The target is a GGDEF domain-containing protein from Spiroplasma, possibly a single domain of it.

Target sequence: MMDNNTLLLIDKNYRGNLNVSLLVIRKIVSYALRDMTEQFFADQIKCRIYEDNFLHIFVSGKVLQAENLPVLAQELYDAIKKELDYTLKIKPKNININFHH

Starting nanobody, numbered sequentially along the chain: QVQLVESGGGVVQAGGSLRLSCAASGSISVIFYMAWYRQAPGNVRRLVAAIRLGGGSANYEDSVRGRFTISRDNAENTVSLQMNSLKPEDTAIYYCNVGYLDDSSDNIIHSWGQGTQVTVSS

Backbone model:
């Protein structure tokens, strides 16, 4: 069971550390996918911190309308990157998209 | 747990209209989409329309695009399906579906309503 209360360090300055929970990151990722429902039905969003504070994101879901899977994967990837940059100014180490039927 | 109550089904003549409504209640963390599915006799349940909460776009099955409109009303956690220009092919049991994050796992949880019958007579 992943602990969604695990913290990612996102900023460090003379006043201290700014941390965000993995649950908050999961919510941002879910919001990032808001415009992709025509093509993709998400059933899992997993966020993990590996090594020294590296964020990894895993999204699993069903393809609703099969067209070009590499293009769909790139669109999902870009949406997640954009939202995390906009909201938290962070870049995940990896975003993995898993399609199933 | 989330509980869903559907309403608005019935019998209508071809070319007519119906409005389905679905209200979600219960312990909800974050709803990220609401949807309508339908199932005709002898067929699998298929997506009709979905809408993401938070201002996302709606998506539709090709056969209903332009005729059906999914919307979220001002009372959060309620979704409607306006069905215009109904055809006999639209006859089915219509099911409400809600997707929300499970705060204690990686899963997105889906809850289903009991279904409401829509019958379109020719």
């Amino acid at each position: 069971m992943m602990d969604n209360n695990t913290l990612l360090l996102i900023d460090k300055n003379y006043r201290g550390n700014l941390n965000v929970s993995l649950l908050v990151i999961r919510k941002i990722v879910s919001y990032a996918l808001r415009d992709m429902t025509e093509q993709f039905f998400a059933d899992q969003i997993k966020c993990r911190i590996y090594e020294d504070n590296f964020l990894h994101i895993f999204v699993s879901g069903k393809v609703l309308q099969a067209e070009n899977l590499p293009v769909l994967a790139q669109e999902l990837y870009d949406a997640i990157k954009k939202e995390l940059d906009y909201t938290l100014k962070i870049k995940p180490k990896n975003i993995n998209i898993n399609f199933h039927h | 747990q989330v509980q869903l109550v559907e309403s608005g089904g019935g019998v209508v003549q071809a070319g007519g209209s119906l409005r389905l409504s679905c209200a979600a209640s219960g312990s909800i963390s974050v709803i990220f989409y609401m949807a309508w599915y339908r199932q005709a006799p002898g067929n699998v349940r298929r997506l009709v329309a979905a809408i993401r909460l938070g201002g996302g776009s709606a998506n539709y099955e090709d056969s209903v695009r332009g005729r059906f409109t999914i919307s979220r009303d001002n009372a959060e956690n309620t979704v409607s399906l306006q069905m215009n220009s109904l055809k006999p092919e639209d006859t089915a049991i219509y099911y409400c579906n809600v997707g929300y994050l499970d705060d204690s796992s990686d899963n997105i949880i889906h809850s289903w309503g009991q279904g409401t019958q829509v019958t379109v007579s020719s």

All structures here come from models, and all effects on binding are predicted from those structures rather than measured.

## Design 1: Asp106Lys

Asp106Lys, in the binder's CDR3, scores below the starting sequence, which remains the incumbent, or best design so far. The edit reverses a charge, but neither version docks reliably, so contacts cannot explain the result.

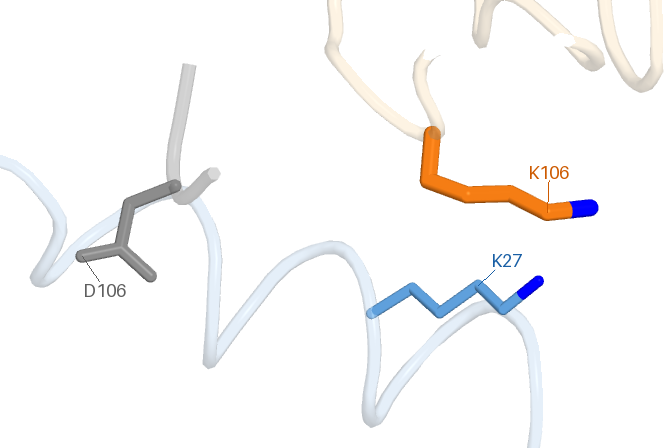
Asp106Lys near target Lys27, with the old binder laid onto the new pose, the old side chain gray, the new one orange and target residues blue. Dashes in these pictures mark polar contacts in a single prediction; the text goes by what most predictions agree on, which may be fewer bonds.

## Design 2: Gly56Thr and Asp106Glu

Pairing Gly56Thr in CDR2 with Asp106Glu is predicted to weaken binding. One edit restricts a flexible backbone and the other lengthens an acidic side chain. With the pose still uncertain, neither can be singled out.

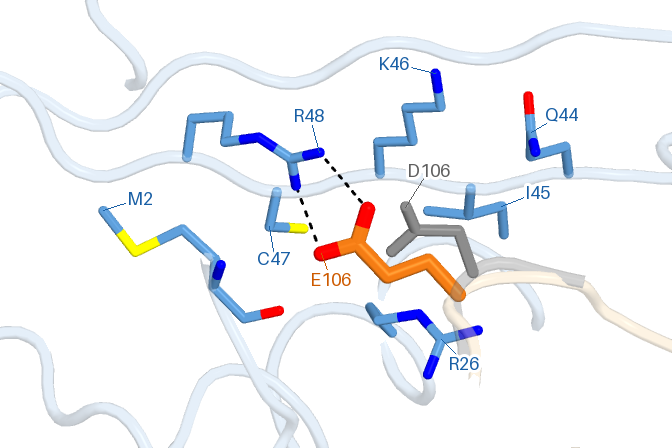
Asp106Glu with target Met2, Arg26 and Gln44 through Arg48.

## Design 3: Gly99Arg

Gly99Arg, in CDR3, scores above the starting sequence and becomes the incumbent. The binder now takes a well-defined pose, with Arg99 against Phe41 on a target strand. Arginine offers an aromatic ring a packing surface that glycine lacks, which may help seat the loop.

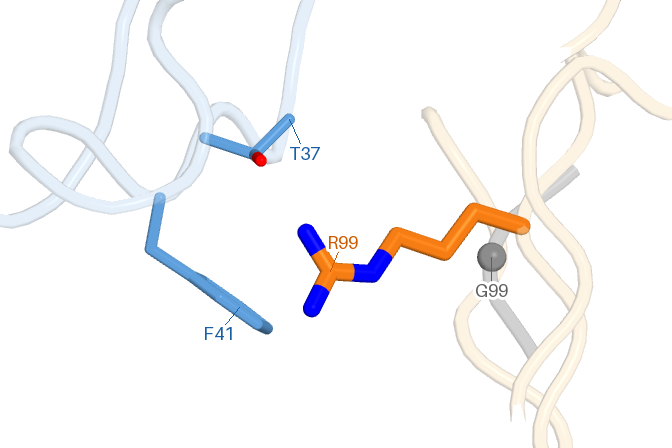
Gly99Arg with target Thr37 and Phe41.

## Design 4: Asp106Glu

Made alone, Asp106Glu scores far below the incumbent. Asp106 pairs its backbone with target Ile45, lies against Gln44 and Lys46, and forms a salt bridge with Arg48 of the same strand. It also has a backbone hydrogen bond to target Arg26. Glutamate keeps the charge, yet the pose becomes uncertain, suggesting that its extra length fits this arrangement poorly.

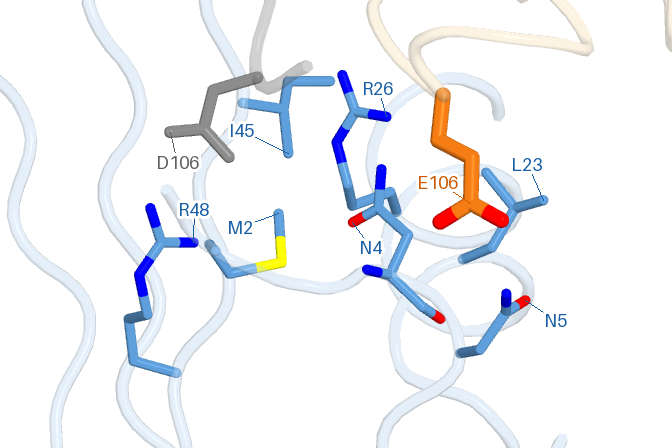
Asp106Glu laid onto the earlier pose, near target Arg26, Ile45 and Arg48.

## Design 5: Asp103Glu and Ser105Pro

Together, the CDR3 edits Asp103Glu and Ser105Pro are predicted to weaken binding greatly. In the incumbent, both positions make backbone hydrogen bonds to target Asn4. The Ser105 backbone also bonds to target Arg26, while Asp103 touches target Leu23. The variant cannot be placed reliably. Proline may distort this stretch of backbone, although the longer acid could also be responsible.

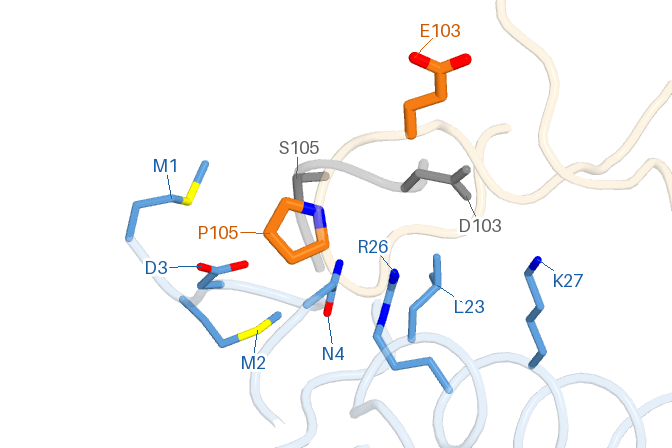
Asp103Glu and Ser105Pro laid onto the earlier pose, near target Asn4, Leu23 and Arg26.

## Design 6: Asp106Val

Asp106Val scores far below the incumbent. No dependable pose remains, and valine has no charge to offer target Arg48. Since glutamate also fares poorly, the position appears to need aspartate's particular geometry as well as its charge.

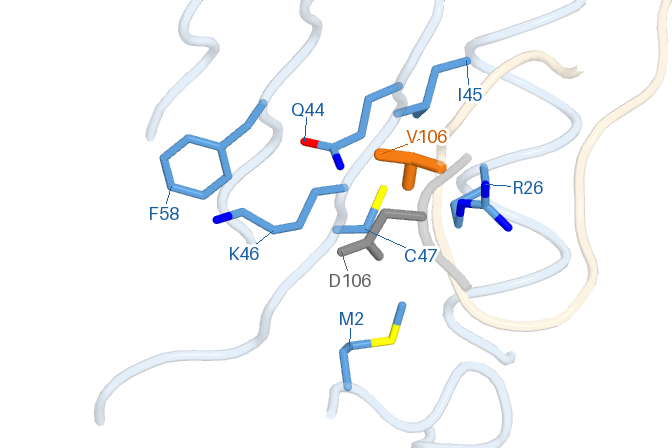
Asp106Val laid onto the earlier pose, near target Arg26 and Gln44 through Cys47.

## Design 7: Val30Thr

Val30Thr, in CDR1, is predicted to strengthen binding and is carried forward. Valine rests against Lys27 on the target helix; threonine keeps that contact and also reaches target Leu23. Elsewhere, binder Ile108 gains contact with target Gln44. Threonine has nearly valine's shape but carries a hydroxyl, which may suit this partly polar surface.

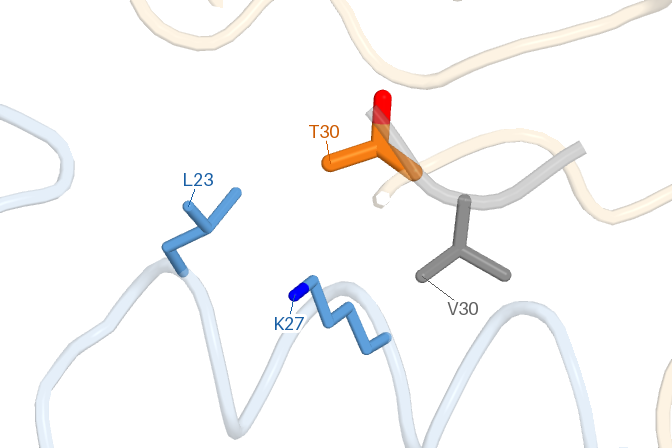
Val30Thr with target Leu23 and Lys27.

## Design 8: Leu101Ser and Ser104Asp

With Leu101Ser and Ser104Asp in CDR3, the design scores far below the incumbent. Leu101 lies against target Arg26 and Lys27, whose long side chains offer nonpolar surface, whereas Ser104 only grazes target Asn4. The variant has no settled pose. Loss of leucine's packing is a plausible cause, but cannot be separated from the added charge.

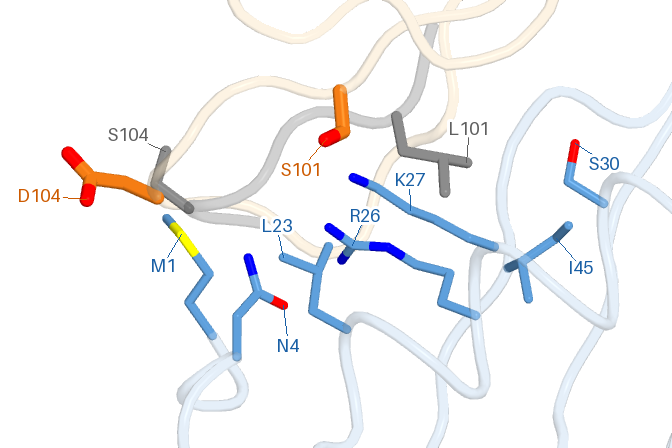
Leu101Ser and Ser104Asp with target Asn4, Arg26 and Lys27.

## Design 9: Ile108Val

The CDR3 edit Ile108Val is predicted to weaken binding. Valine keeps the backbone pairing with target Asp43 and the packing along Asp43 to Ile45, but no longer reaches target Ala42. The pose shifts as well: among other exchanges, binder Arg46 gains a salt bridge to target Glu38, while CDR2 loses hydrogen bonds to target Tyr31 and Arg34. Isoleucine's extra carbon seems to help position the binder along the strand.

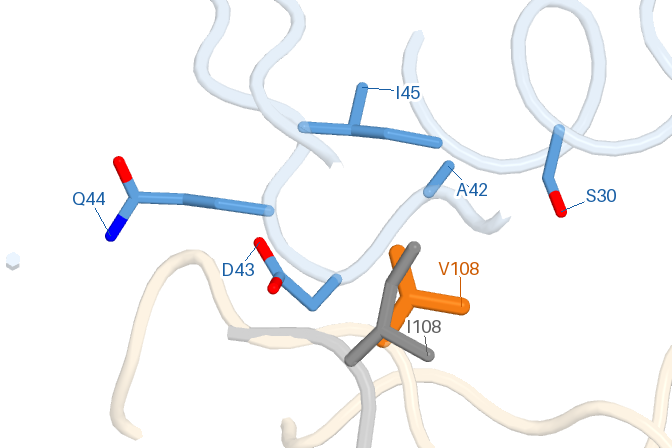
Ile108Val with target Ser30 and Ala42 through Ile45.

## Design 10: Phe32Ser and Asp103Ser

Combining Phe32Ser in CDR1 with Asp103Ser gives a design that scores far below the incumbent. Before the edits, Phe32 sits against target Ser30 and the Asp103 backbone bonds to target Asn4; afterward, the docking is uncertain. Serine could in principle keep a backbone bond, so the missing ring is a reasonable suspect, though neither edit is tested alone.

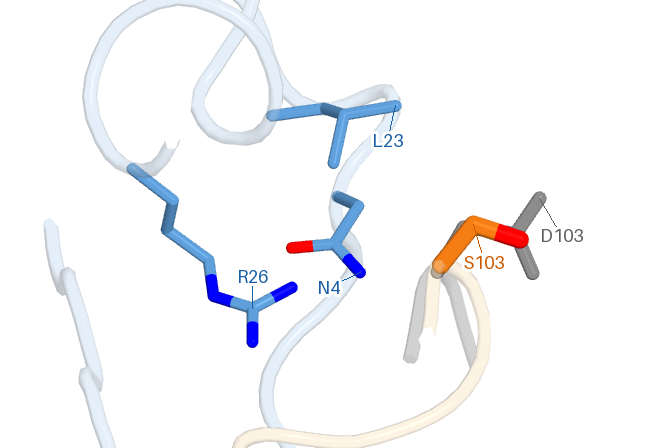
Asp103Ser with target Asn4, Leu23 and Arg26.

## Design 11: Leu101Val and Ile108Pro

Leu101Val and Ile108Pro are together predicted to weaken binding sharply. The model no longer finds a reliable pose. Proline lacks an amide hydrogen and could disrupt the backbone pairing between Ile108 and target Asp43. Valine, meanwhile, may be too short to replace leucine against target Arg26 and Lys27.

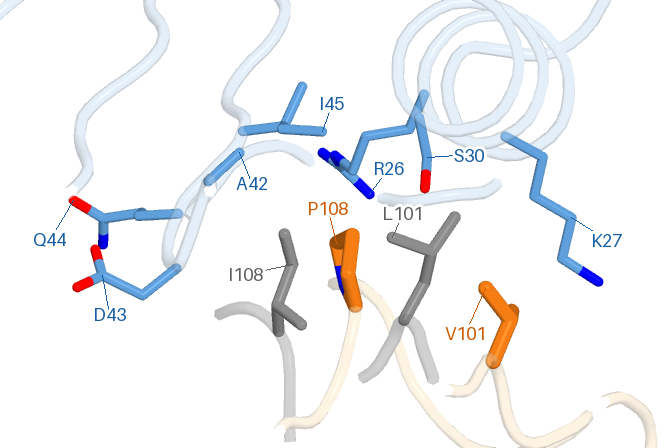
Leu101Val and Ile108Pro with target Arg26, Lys27 and Ala42 through Ile45.

## Design 12: Arg99Lys and Asp102Pro

The CDR3 pair Arg99Lys and Asp102Pro scores below the incumbent. Lys99 gives up arginine's contact with target Phe41 and merely brushes target Thr37, while Pro102 preserves the backbone hydrogen bond to target Arg26. Binder Asn107 gains a hydrogen bond to target Gln44, but Thr30 and Leu101 lose target Lys27, and Asp106 loses target Arg26. Positive charge alone may be insufficient at position 99, or proline may disturb its neighbors.

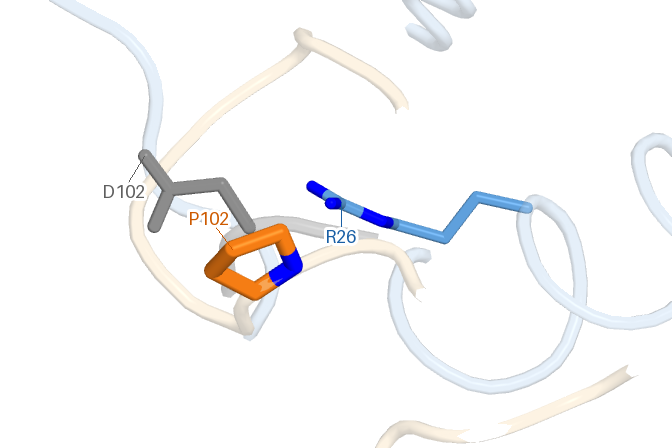
Asp102Pro with target Arg26.

## Design 13: Ser29Leu and Leu53Gly

Ser29Leu in CDR1 and Leu53Gly in CDR2 are predicted to strengthen binding greatly, and both enter the incumbent. Ser29 scarcely reaches target Lys27, whereas Leu29 bonds to it through the backbone and nestles against target Leu23 and Arg26. Position 53 stays peripheral, trading a glancing contact with target Tyr31 for others with Arg34 and Asp35.

The pose shifts so that binder Thr30 leaves target Lys27 and hydrogen bonds to target Ser30, while binder Phe32 meets target Arg34. Binder Tyr33 loses target Thr37, and binder Arg52 loses its bond to the Arg34 backbone. Leucine probably improves packing on the helix and glycine may allow the movement, but the credit belongs to the pair.

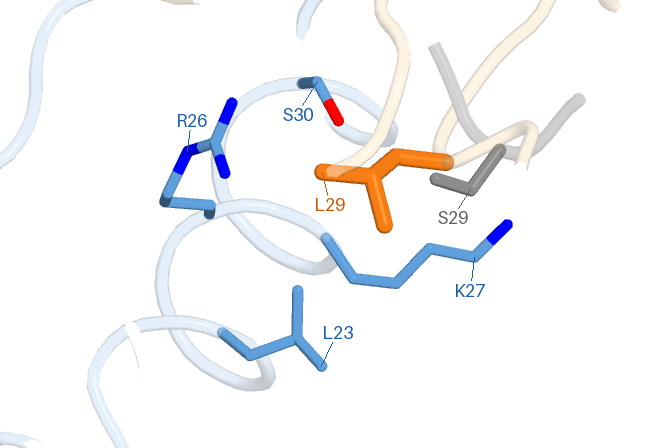
Ser29Leu with target Leu23, Arg26, Lys27 and Ser30, the old binder laid onto the new pose.

## Design 14: Arg52Asn and Asp106Glu

A design carrying Arg52Asn in CDR2 and Asp106Glu scores far below the incumbent. Arg52 forms a salt bridge with target Glu38, which the short, neutral asparagine loses. Glu106 retains the salt bridge to target Arg48 and the pairing with Ile45, but exchanges target Gln44 for Met2. Target Arg26 loses binder Leu29 and Ser105 while gaining Leu101. Both the missing charge pair and the longer acid may contribute.

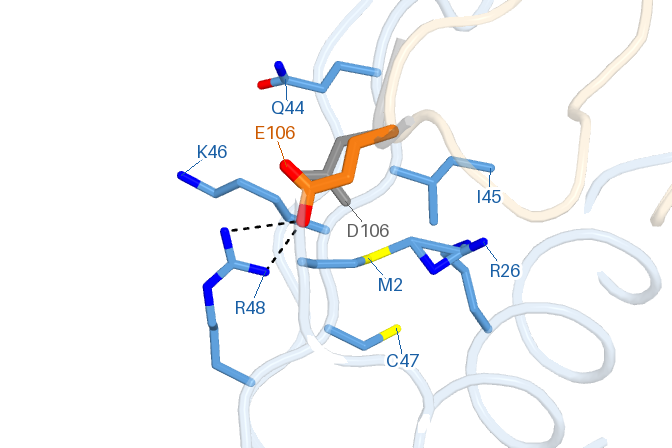
Asp106Glu with target Met2, Arg26 and Gln44 through Arg48.

## Design 15: Phe32Tyr and Leu101His

Phe32Tyr with Leu101His is predicted to weaken binding substantially. Phe32 now fits between the target's helix and strand, touching Ser30, Leu33, Arg34 and Ile45, while Leu101 makes only light contact nearby. The variant lacks a trustworthy pose. Both edits add polar groups, which this partly hydrophobic patch may accommodate poorly.

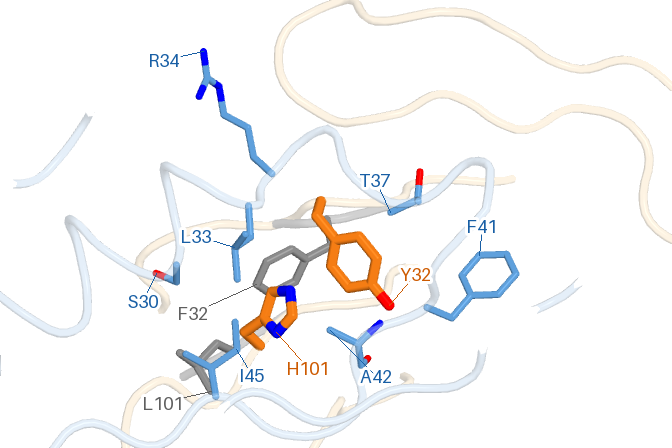
Phe32Tyr and Leu101His laid onto the earlier pose, near target Ser30, Leu33, Arg34 and Ile45.

## Design 16: Thr30Arg

Thr30Arg scores far below the incumbent. Threonine hydrogen bonds to target Ser30 and the backbone of target Tyr31, whereas arginine finds no lasting partner. The pose shifts, and although CDR3 gains some packing, binder Leu29 loses its hold on target Leu23, Arg26 and Lys27. Arginine is probably too large here, and its charge may be unwelcome beside a basic helix.

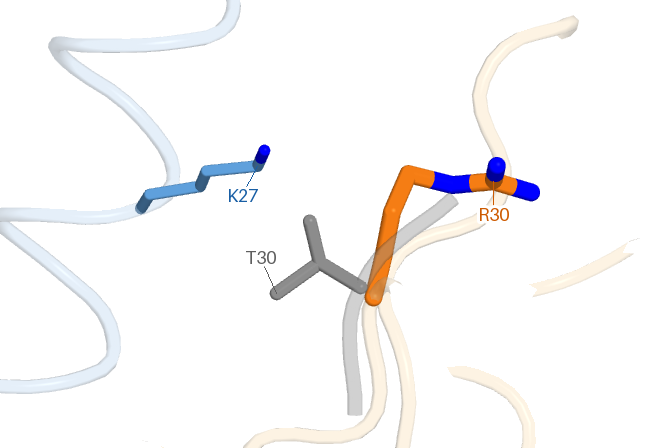
Thr30Arg near target Lys27, the old binder laid onto the new pose.

## What the target favors

Design 13 is the best overall and scores far above the start. It carries Ser29Leu, Val30Thr, Leu53Gly and Gly99Arg.

Final sequence: QVQLVESGGGVVQAGGSLRLSCAASGSILTIFYMAWYRQAPGNVRRLVAAIRGGGGSANYEDSVRGRFTISRDNAENTVSLQMNSLKPEDTAIYYCNVRYLDDSSDNIIHSWGQGTQVTVSS

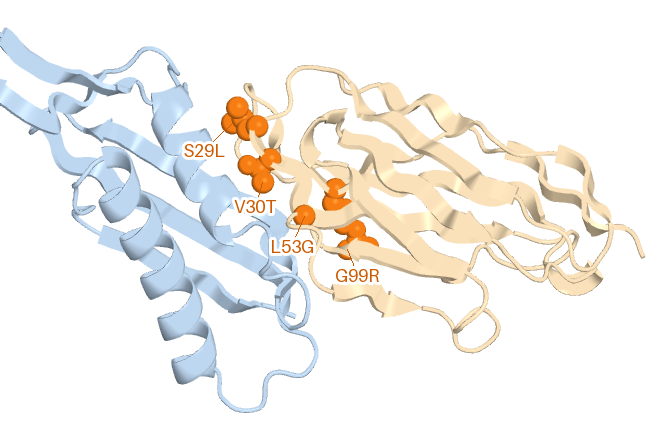
The final complex, with the target pale blue, the binder pale orange and side chains that differ from the start shown as orange spheres.

Along the target helix, the predictions favor a binder with leucine at 29 against Leu23 and Arg26, a small hydrogen-bonding threonine at 30 beside Ser30, and a nonpolar phenylalanine ring at 32 reaching across to Ile45. In CDR2, they favor arginine at 52 opposite target Glu38, with the Gly54 backbone bonding to target Asp35. Gly53 and Leu29 are supported only as a pair.

In CDR3, the modelled interface relies heavily on the backbone. Binder positions 102, 103 and 105 bond to target Arg26, while 106 and 108 pair with the target strand at Ile45 and Asp43, and Asn107 bonds to target Gln44 between them. The favored side chains are aspartate at 106, facing target Arg48, and isoleucine at 108, reaching target Ala42. Arginine at 99 is favored too, although it is not among the main final contacts.

The predictions argue against lengthening or neutralizing binder Asp106, shortening Ile108, or placing a large cation at 30. Less certainly, because these edits come in pairs, they also disfavor prolines in CDR3, loss of the charge at 52, and smaller or more polar replacements for Phe32 and Leu101.